The target is the protein component of ribonuclease P from Chloroflexota, part of the enzyme that trims precursor tRNA. The site spans helix, strand and loop, offering nonpolar side chains, charged groups and exposed backbone to the binder, a nanobody.

Target sequence: MYMQKEMRLTSSSDFANVRVLGNSWSDNFFVLAACRRVHFLINEDYQSRFGFVVSKKIGNAVVRNKCKRRMRESAKLLNVITGYDIVFIARRNASVASFQEVCGSMSRLVDKADLSLVA

Starting nanobody: QWQLVESGGGLVQAGGSLRLSCTASGFTFINYIMGWYRQTAGNEREWVAAIVSNGRAAYADSVKGRFTISRDNAKNTVYLQMNSLKPEDTAVYYCAAYEGRGRPGRKPKIYWGQGTPVTVSS

Predicted structure:
Amino acid sequence: MYMQKEMRLTSSSDFANVRVLGNSWSDNFFVLAACRRVHFLINEDYQSRFGFVVSKKIGNAVVRNKCKRRMRESAKLLNVITGYDIVFIARRNASVASFQEVCGSMSRLVDKADLSLVA
Amino acid sequence: QWQLVESGGGLVQAGGSLRLSCTASGFTFINYIMGWYRQTAGNEREWVAAIVSNGRAAYADSVKGRFTISRDNAKNTVYLQMNSLKPEDTAVYYCAAYEGRGRPGRKPKIYWGQGTPVTVSS
């Protein structure tokens, strides 16, 4: 699945709103913070959006960019409900995680948060 | 039947204050994010502020430092304290409740009150 720009959370104020208004869940690799979208026009844009945070404490720019790319690729595999802003925050163990561990963690956190589309 | 009833609007001079109230019924208030929107003639509704059940709040940049949203979960009521009012704050103010969980493939819903007019004269 291709992640279009409308599905990316990019504004610093939108990230801040998720921290202030949202709820969070965590495991060994990530924190998931999520919030119902509150800053949108009526009858427009209800797609869920993803944000990815990798702090400088995780590593140098190369390590952080690789981690963030794996998180983006993993997020393309998720099947989430609409109407949310969803932020994944890398914890230290994420920098040494395999792609399979990244995918497993992000999927598990989405399930914990009740954000998955269940068949 | 759910209901949102706003009150507290009126005419006030620039620099003055108003406190808006919105009382909810017909749903489990603590499960909802509550918010305020405003609308001027000919424009789309604009988000003003939102507050979650535990009191964490967020504001539009245009009102930060002047407006305070609060809620009383025991009274099913959300408030908007509006200080240092400007003529640009003139609008109809709407209380909103955000459905706690959307359904697959459906737009998330916002439930609206009928609005309370606020006029700020220069």

Numbering runs sequentially along each chain and follows no antibody scheme. Every structure and outcome here comes from computation, not experiment. Each mutant is made from the best design so far, the incumbent, and compared with it.

## Mutant 1: K107R

The binder's K107, in CDR3, rests against target Y46. Does K107R improve predicted binding, or is it a liability?

Result: Neither; it is about neutral. R107 forms a salt bridge with target D45 in place of the Y46 contact, and binder R101 meets target W25. The exchange seems roughly even, and we keep K107.

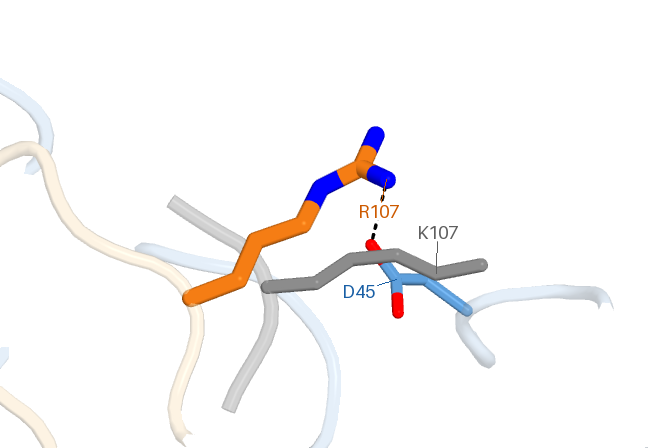
K107R beside target D45, with the old binder laid onto the new pose, the old side chain gray, the new one orange and target residues blue. Here and below, any dashes link polar atoms that lie close in one sampled model; the text follows the consensus of the predictions, so the two can differ.

## Mutant 2: A57V

A57, in CDR2, only grazes target V20 and L21. If we make A57V, does binding suffer?

Result: Yes, it is predicted to suffer, so alanine stays. The mutant yields no reliable pose. A branched side chain may fit poorly here, but we have no contacts to confirm that.

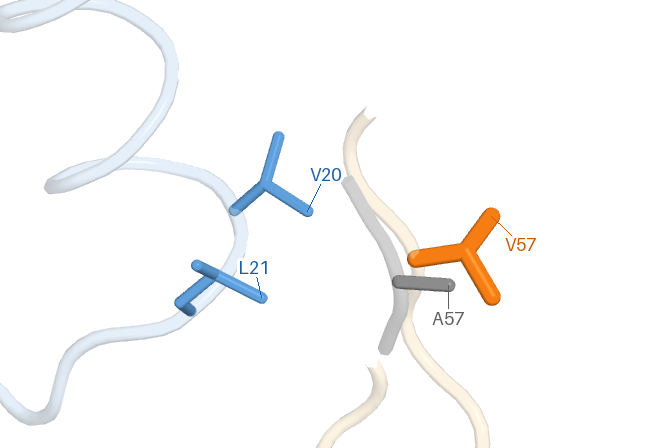
A57V with target V20 and L21.

## Mutant 3: A50D and E99F

A50, in CDR2, lightly touches target L21 and V38, while E99, in CDR3, brushes target R36. Does the nanobody bind better with A50D and E99F?

Result: No, predicted binding is worse, and we keep neither change. The model cannot place this mutant with confidence. A charge beside nonpolar residues could be costly, as could the bulky ring, and we cannot separate the two.

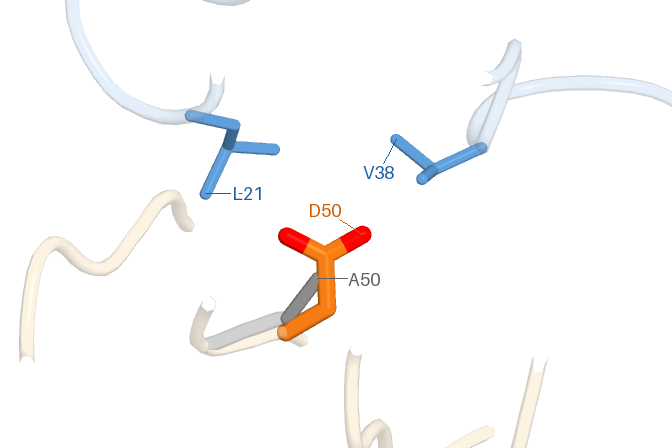
A50D, laid onto the earlier pose, with target L21 and V38.

## Mutant 4: G100Y

G100, in CDR3, makes marginal contact with target R36 and Y84. What is the net effect of G100Y?

Result: A net loss in predicted binding, so glycine stays. No dependable pose emerges. Perhaps the loop needs glycine's small size or backbone freedom here.

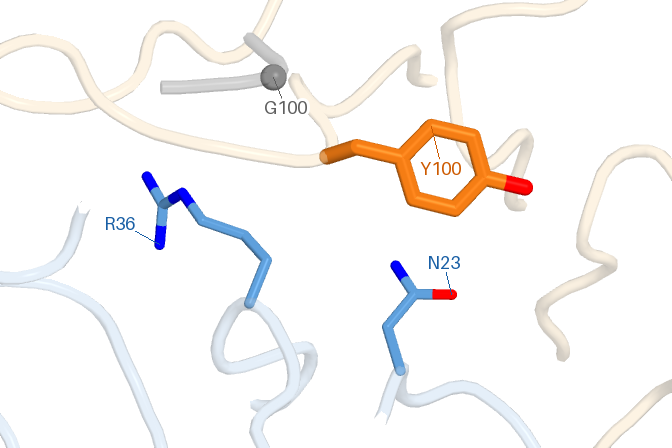
G100Y with target N23 and R36.

## Mutant 5: R56W

R56, in CDR2, lies against target V20 and hydrogen-bonds to the backbone of target V20 and G22. True or false: R56W favors binding.

Result: False; it is predicted to disfavor binding, and we keep arginine. The mutant's placement is uncertain. A rigid indole probably cannot reproduce the way arginine reaches out and donates hydrogen bonds to backbone carbonyls.

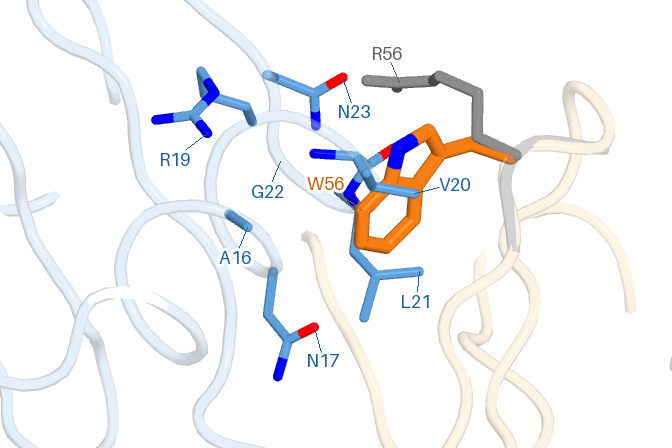
R56W, laid onto the earlier pose, with target residues including V20, L21 and G22.

## Mutant 6: I33Q

I33, in CDR1, scarcely reaches target R36. What is your view: does I33Q make the binder stick better?

Result: Yes, predicted binding improves greatly, and this mutant becomes the incumbent. Q33 only skims target L21, R36 and V38. Elsewhere, binder Y37 gains contact with target F40, and binder Y98 loses target V38. These small shifts do not explain so large a gain, though a flexible polar side chain may suit this spot better than a branched nonpolar one.

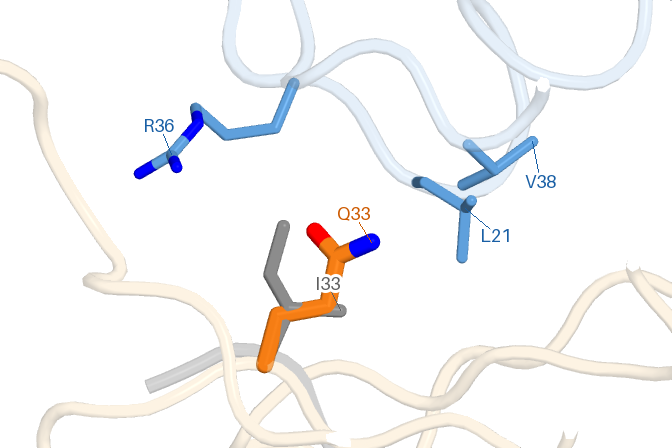
I33Q with target L21, R36 and V38.

## Mutant 7: P104Y

P104, in CDR3, sits just within reach of target I81 and S116. Is P104Y an improvement or a liability?

Result: Neither; computed binding is about the same, and proline stays. Y104 lies against target V118, binder P108 picks up target Y84, and binder I110 picks up target R36. However, the backbone hydrogen bond between binder E99 and target R36 disappears, which may cancel the added packing.

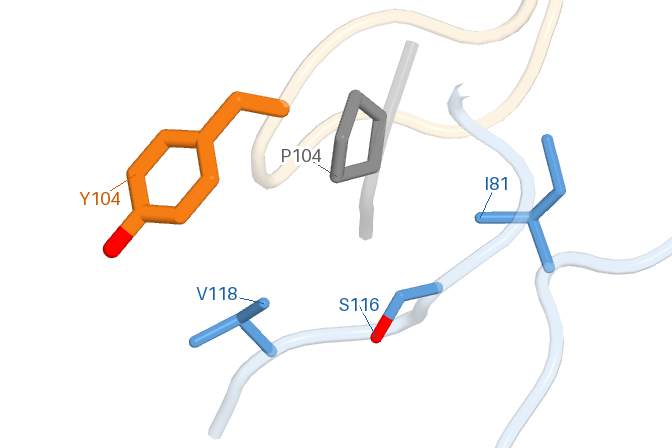
P104Y with target I81, S116 and V118.

## Mutant 8: A50I and P108S

In the incumbent, A50 of CDR2 sits against target L21, and P108 of CDR3 against target R36, T82 and G83. If we make A50I and P108S, does binding suffer?

Result: Yes, predicted binding suffers badly, and both changes are dropped. There is no trustworthy pose to inspect. Isoleucine may crowd target L21, or serine may loosen the loop. Both mutants that enlarge A50 lose ground, but each carries a second change that could be responsible.

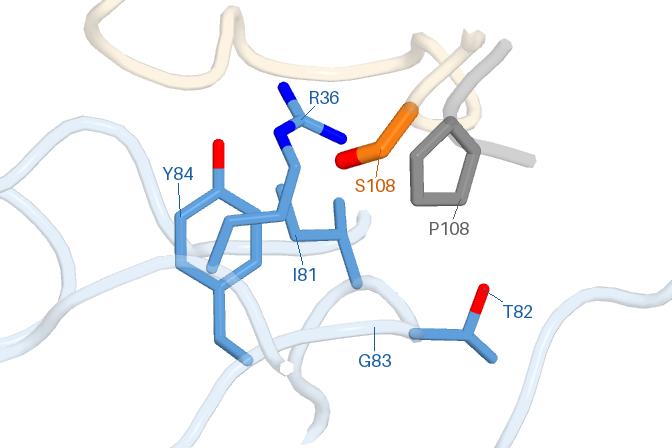
P108S with target R36, I81, T82, G83 and Y84.

## Mutant 9: R56D

Back in CDR2, R56 still touches target V20 and bonds to the target backbone at V20 and G22. Does the nanobody bind better with R56D?

Result: No, it is predicted to bind far worse, so arginine remains. D56 hardly reaches target V20, the hydrogen bonds are gone, and binder Y37 and I110 both lose target F40. The likely reason is that aspartate is short and, being negatively charged, has no hydrogen to offer a carbonyl.

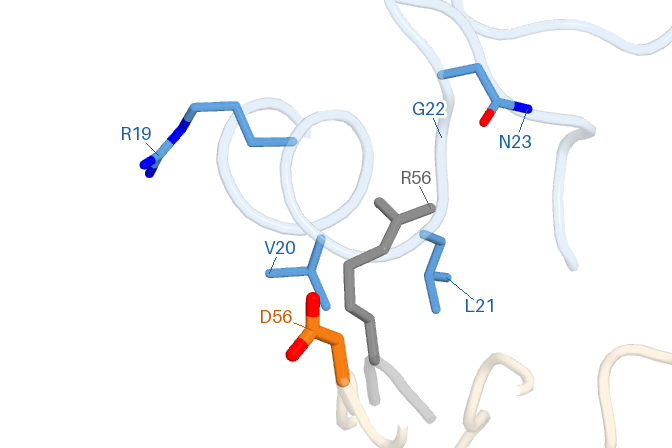
R56D with the target stretch from R19 to N23.

## Mutant 10: R101K

R101, in CDR3, has glancing contact with target W25, Y84, A113 and D114. What is the net effect of R101K?

Result: Essentially no net effect on predicted binding, and we keep R101. K101 settles against target D114 and forms a salt bridge. That pairing may only repay the cost of taking water away from the charges.

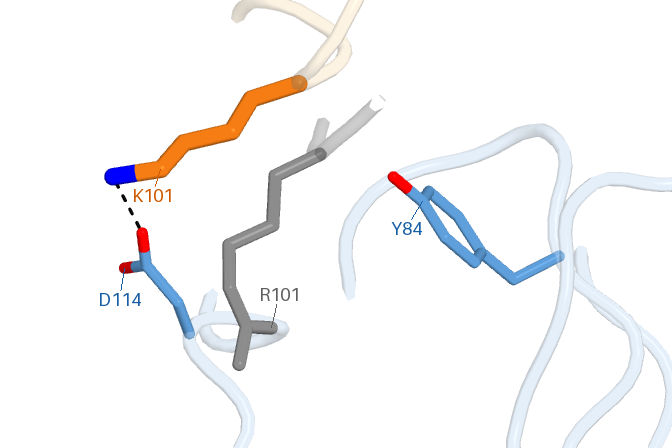
R101K with target Y84 and D114, the old binder laid onto the new pose.

## Mutant 11: G105M

G105, in CDR3, brushes target I81 and L117. True or false: relative to the incumbent, G105M favors binding.

Result: False; modelled binding is about unchanged, so glycine stays. The pose shifts, and M105 makes a backbone hydrogen bond to target Y84. Binder R103 forms a salt bridge with target D114, and binder P104 meets target W25 and Y84. Meanwhile, target R36 loses its hydrogen bond with binder E99 and its packing with binder P108. The gains and losses apparently balance.

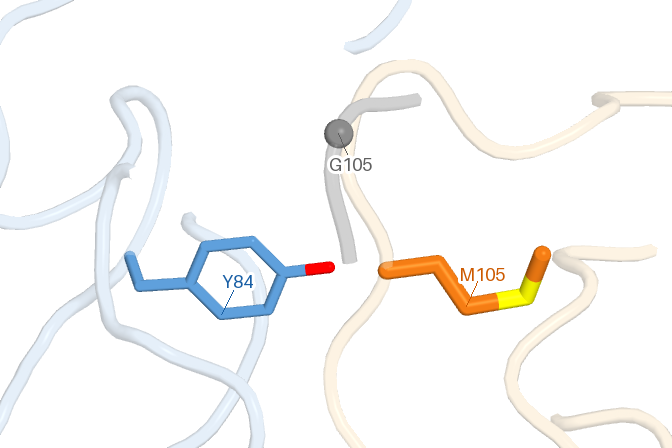
G105M with target Y84, the old binder laid onto the new pose.

## Mutant 12: G102P and I110L

In CDR3, G102 makes a backbone hydrogen bond to target Y84, and I110 leans on target F40. What would you say: do G102P and I110L make the binder stick better?

Result: Yes, predicted binding improves, and both changes join I33Q in the incumbent. The pose shifts. P102 gives up the hydrogen bond and nestles against target I81, Y84, D114 and L115. Binder L110, Y37 and Y98 gather on target L41, with Y37 leaving target F40. Binder Q33 now hydrogen-bonds to the backbone of target L21, while binder R56 loses its bond to target G22.

Proline may both fill a largely nonpolar patch and stiffen the loop, and leucine may suit the new packing. This mutant alone cannot divide the credit.

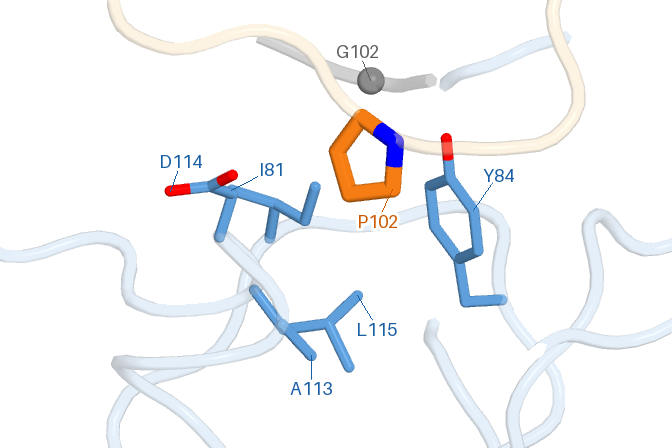
G102P with target I81, Y84, A113, D114 and L115.

## Mutant 13: P102N

P102 of CDR3 now covers target I81, Y84, D114 and L115. Does P102N improve binding, or is it a liability?

Result: It is a predicted liability, and proline stays. N102 retains only target I81 and Y84. Binder R56 regains its bond to target G22, but binder Q33 and E99 lose theirs to target L21 and R36, and binder R101 leaves target W25. With L110 held constant, proline outperforms asparagine, plausibly because its ring supplies both packing and loop shape.

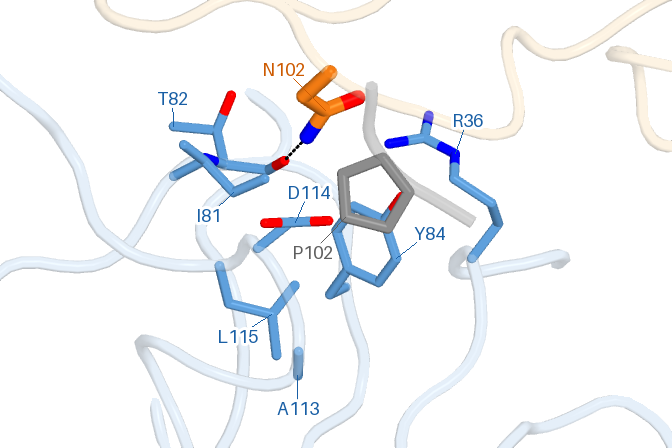
P102N with target residues including I81, Y84, D114 and L115.

## Mutant 14: R56T

In this incumbent, R56 of CDR2 rests on target V20 and hydrogen-bonds to its backbone. If we make R56T, does binding suffer?

Result: Yes, computed binding suffers, so we keep arginine. T56 still lies against target V20 but makes no hydrogen bond, and binder R101 loses its bond to the backbone of target K112. Packing alone seems insufficient, and threonine's hydroxyl probably falls short of the carbonyl.

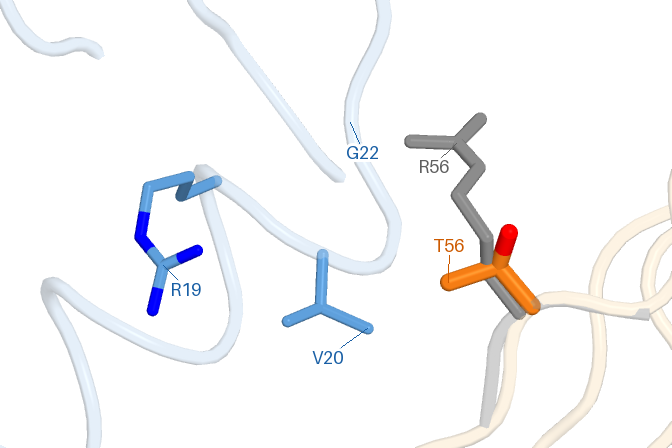
R56T with target R19, V20 and G22.

## Mutant 15: R56H

Take the same CDR2 arginine, with its packing and hydrogen bond at target V20. Does the nanobody bind better with R56H?

Result: No, predicted binding is worse, and the incumbent stands. H56 merely grazes target V20 and L21. Binder Y37 and Y98 move from target L41 to F40, and binder Q33 loses its bond to target L21. Histidine can donate a hydrogen bond, as can threonine and tryptophan, so reach and geometry probably matter too.

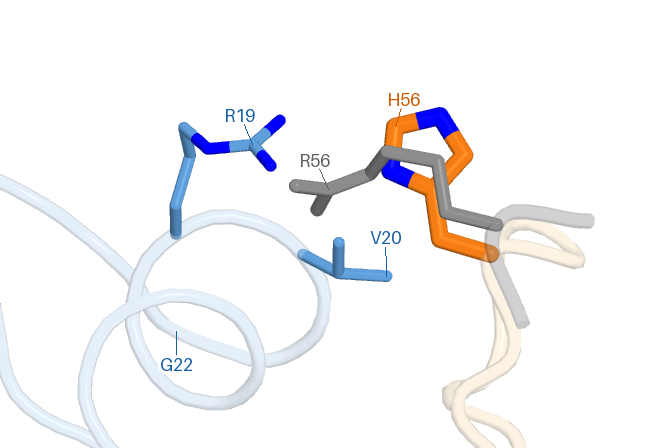
R56H with target R19, V20 and G22.

## Mutant 16: V52I and A58W

V52 and A58, in CDR2, both press against target L21. What is the net effect of V52I with A58W?

Result: A large net loss in predicted binding, and neither change is kept. The model finds no convincing pose. Added bulk around target L21 is a plausible cause, with tryptophan much the larger addition, but neither change is tested alone.

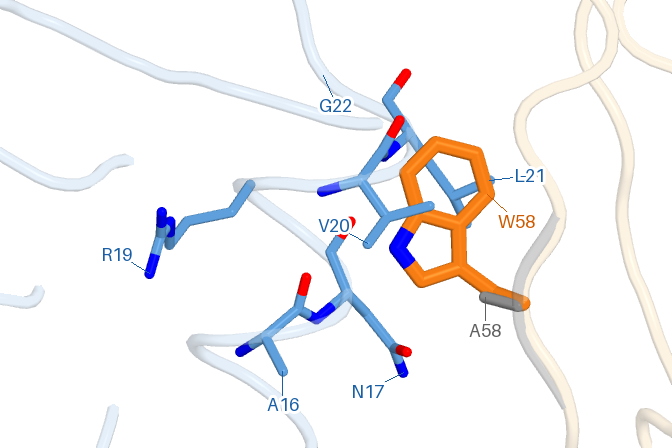
A58W, laid onto the earlier pose, with target residues including N17, V20 and L21.

## What does this target want?

The best design carries I33Q, G102P and I110L. Its predicted binding is far better than that of the start, and its modelled interface is moderately confident.

Final nanobody: QWQLVESGGGLVQAGGSLRLSCTASGFTFINYQMGWYRQTAGNEREWVAAIVSNGRAAYADSVKGRFTISRDNAKNTVYLQMNSLKPEDTAVYYCAAYEGRPRPGRKPKLYWGQGTPVTVSS

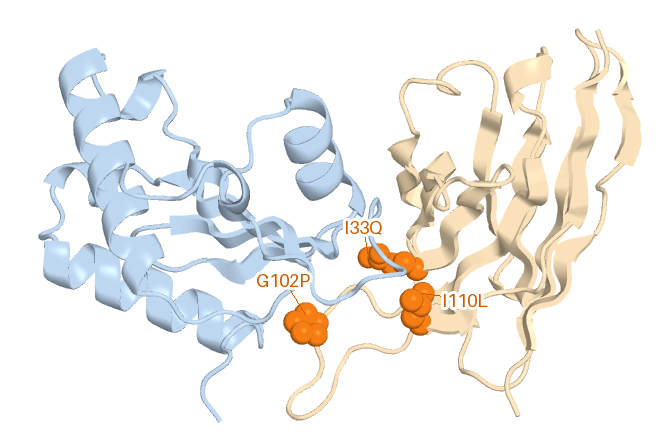
The final complex, with the target pale blue, the binder pale orange and the side chains that differ from the start as orange spheres.

Around target V20 and L21, the predictions favor side chains that can hydrogen-bond to the backbone: glutamine at binder position 33 and arginine at 56. Compact nonpolar residues, binder A50, V52 and A58, surround the L21 side chain.

Along the target loop from V38 to I42, the model places binder Y37, R45, W47, Y98, L110 and W112, a mostly aromatic and nonpolar surface, with Y37 also bonding to the backbone of target V38. Of these positions only 110 is varied, so their importance is inferred from the structure.

In CDR3, the predictions favor proline at 102 against target I81, Y84, D114 and L115. Binder E99 and K109 make backbone hydrogen bonds to target R36. Positive residues at binder 101 and 107 pair with target D114 and D45, and lysine and arginine fare about equally where compared.

The predictions argue against replacing binder R56, putting asparagine at 102, or enlarging binder A57 or G100. Less certainly, since the changes come in pairs, they also disfavor added bulk or charge around target L21. An extra salt bridge or more packing in CDR3 does not by itself bring a predicted gain, so weigh each new contact against what the rest of the interface gives up.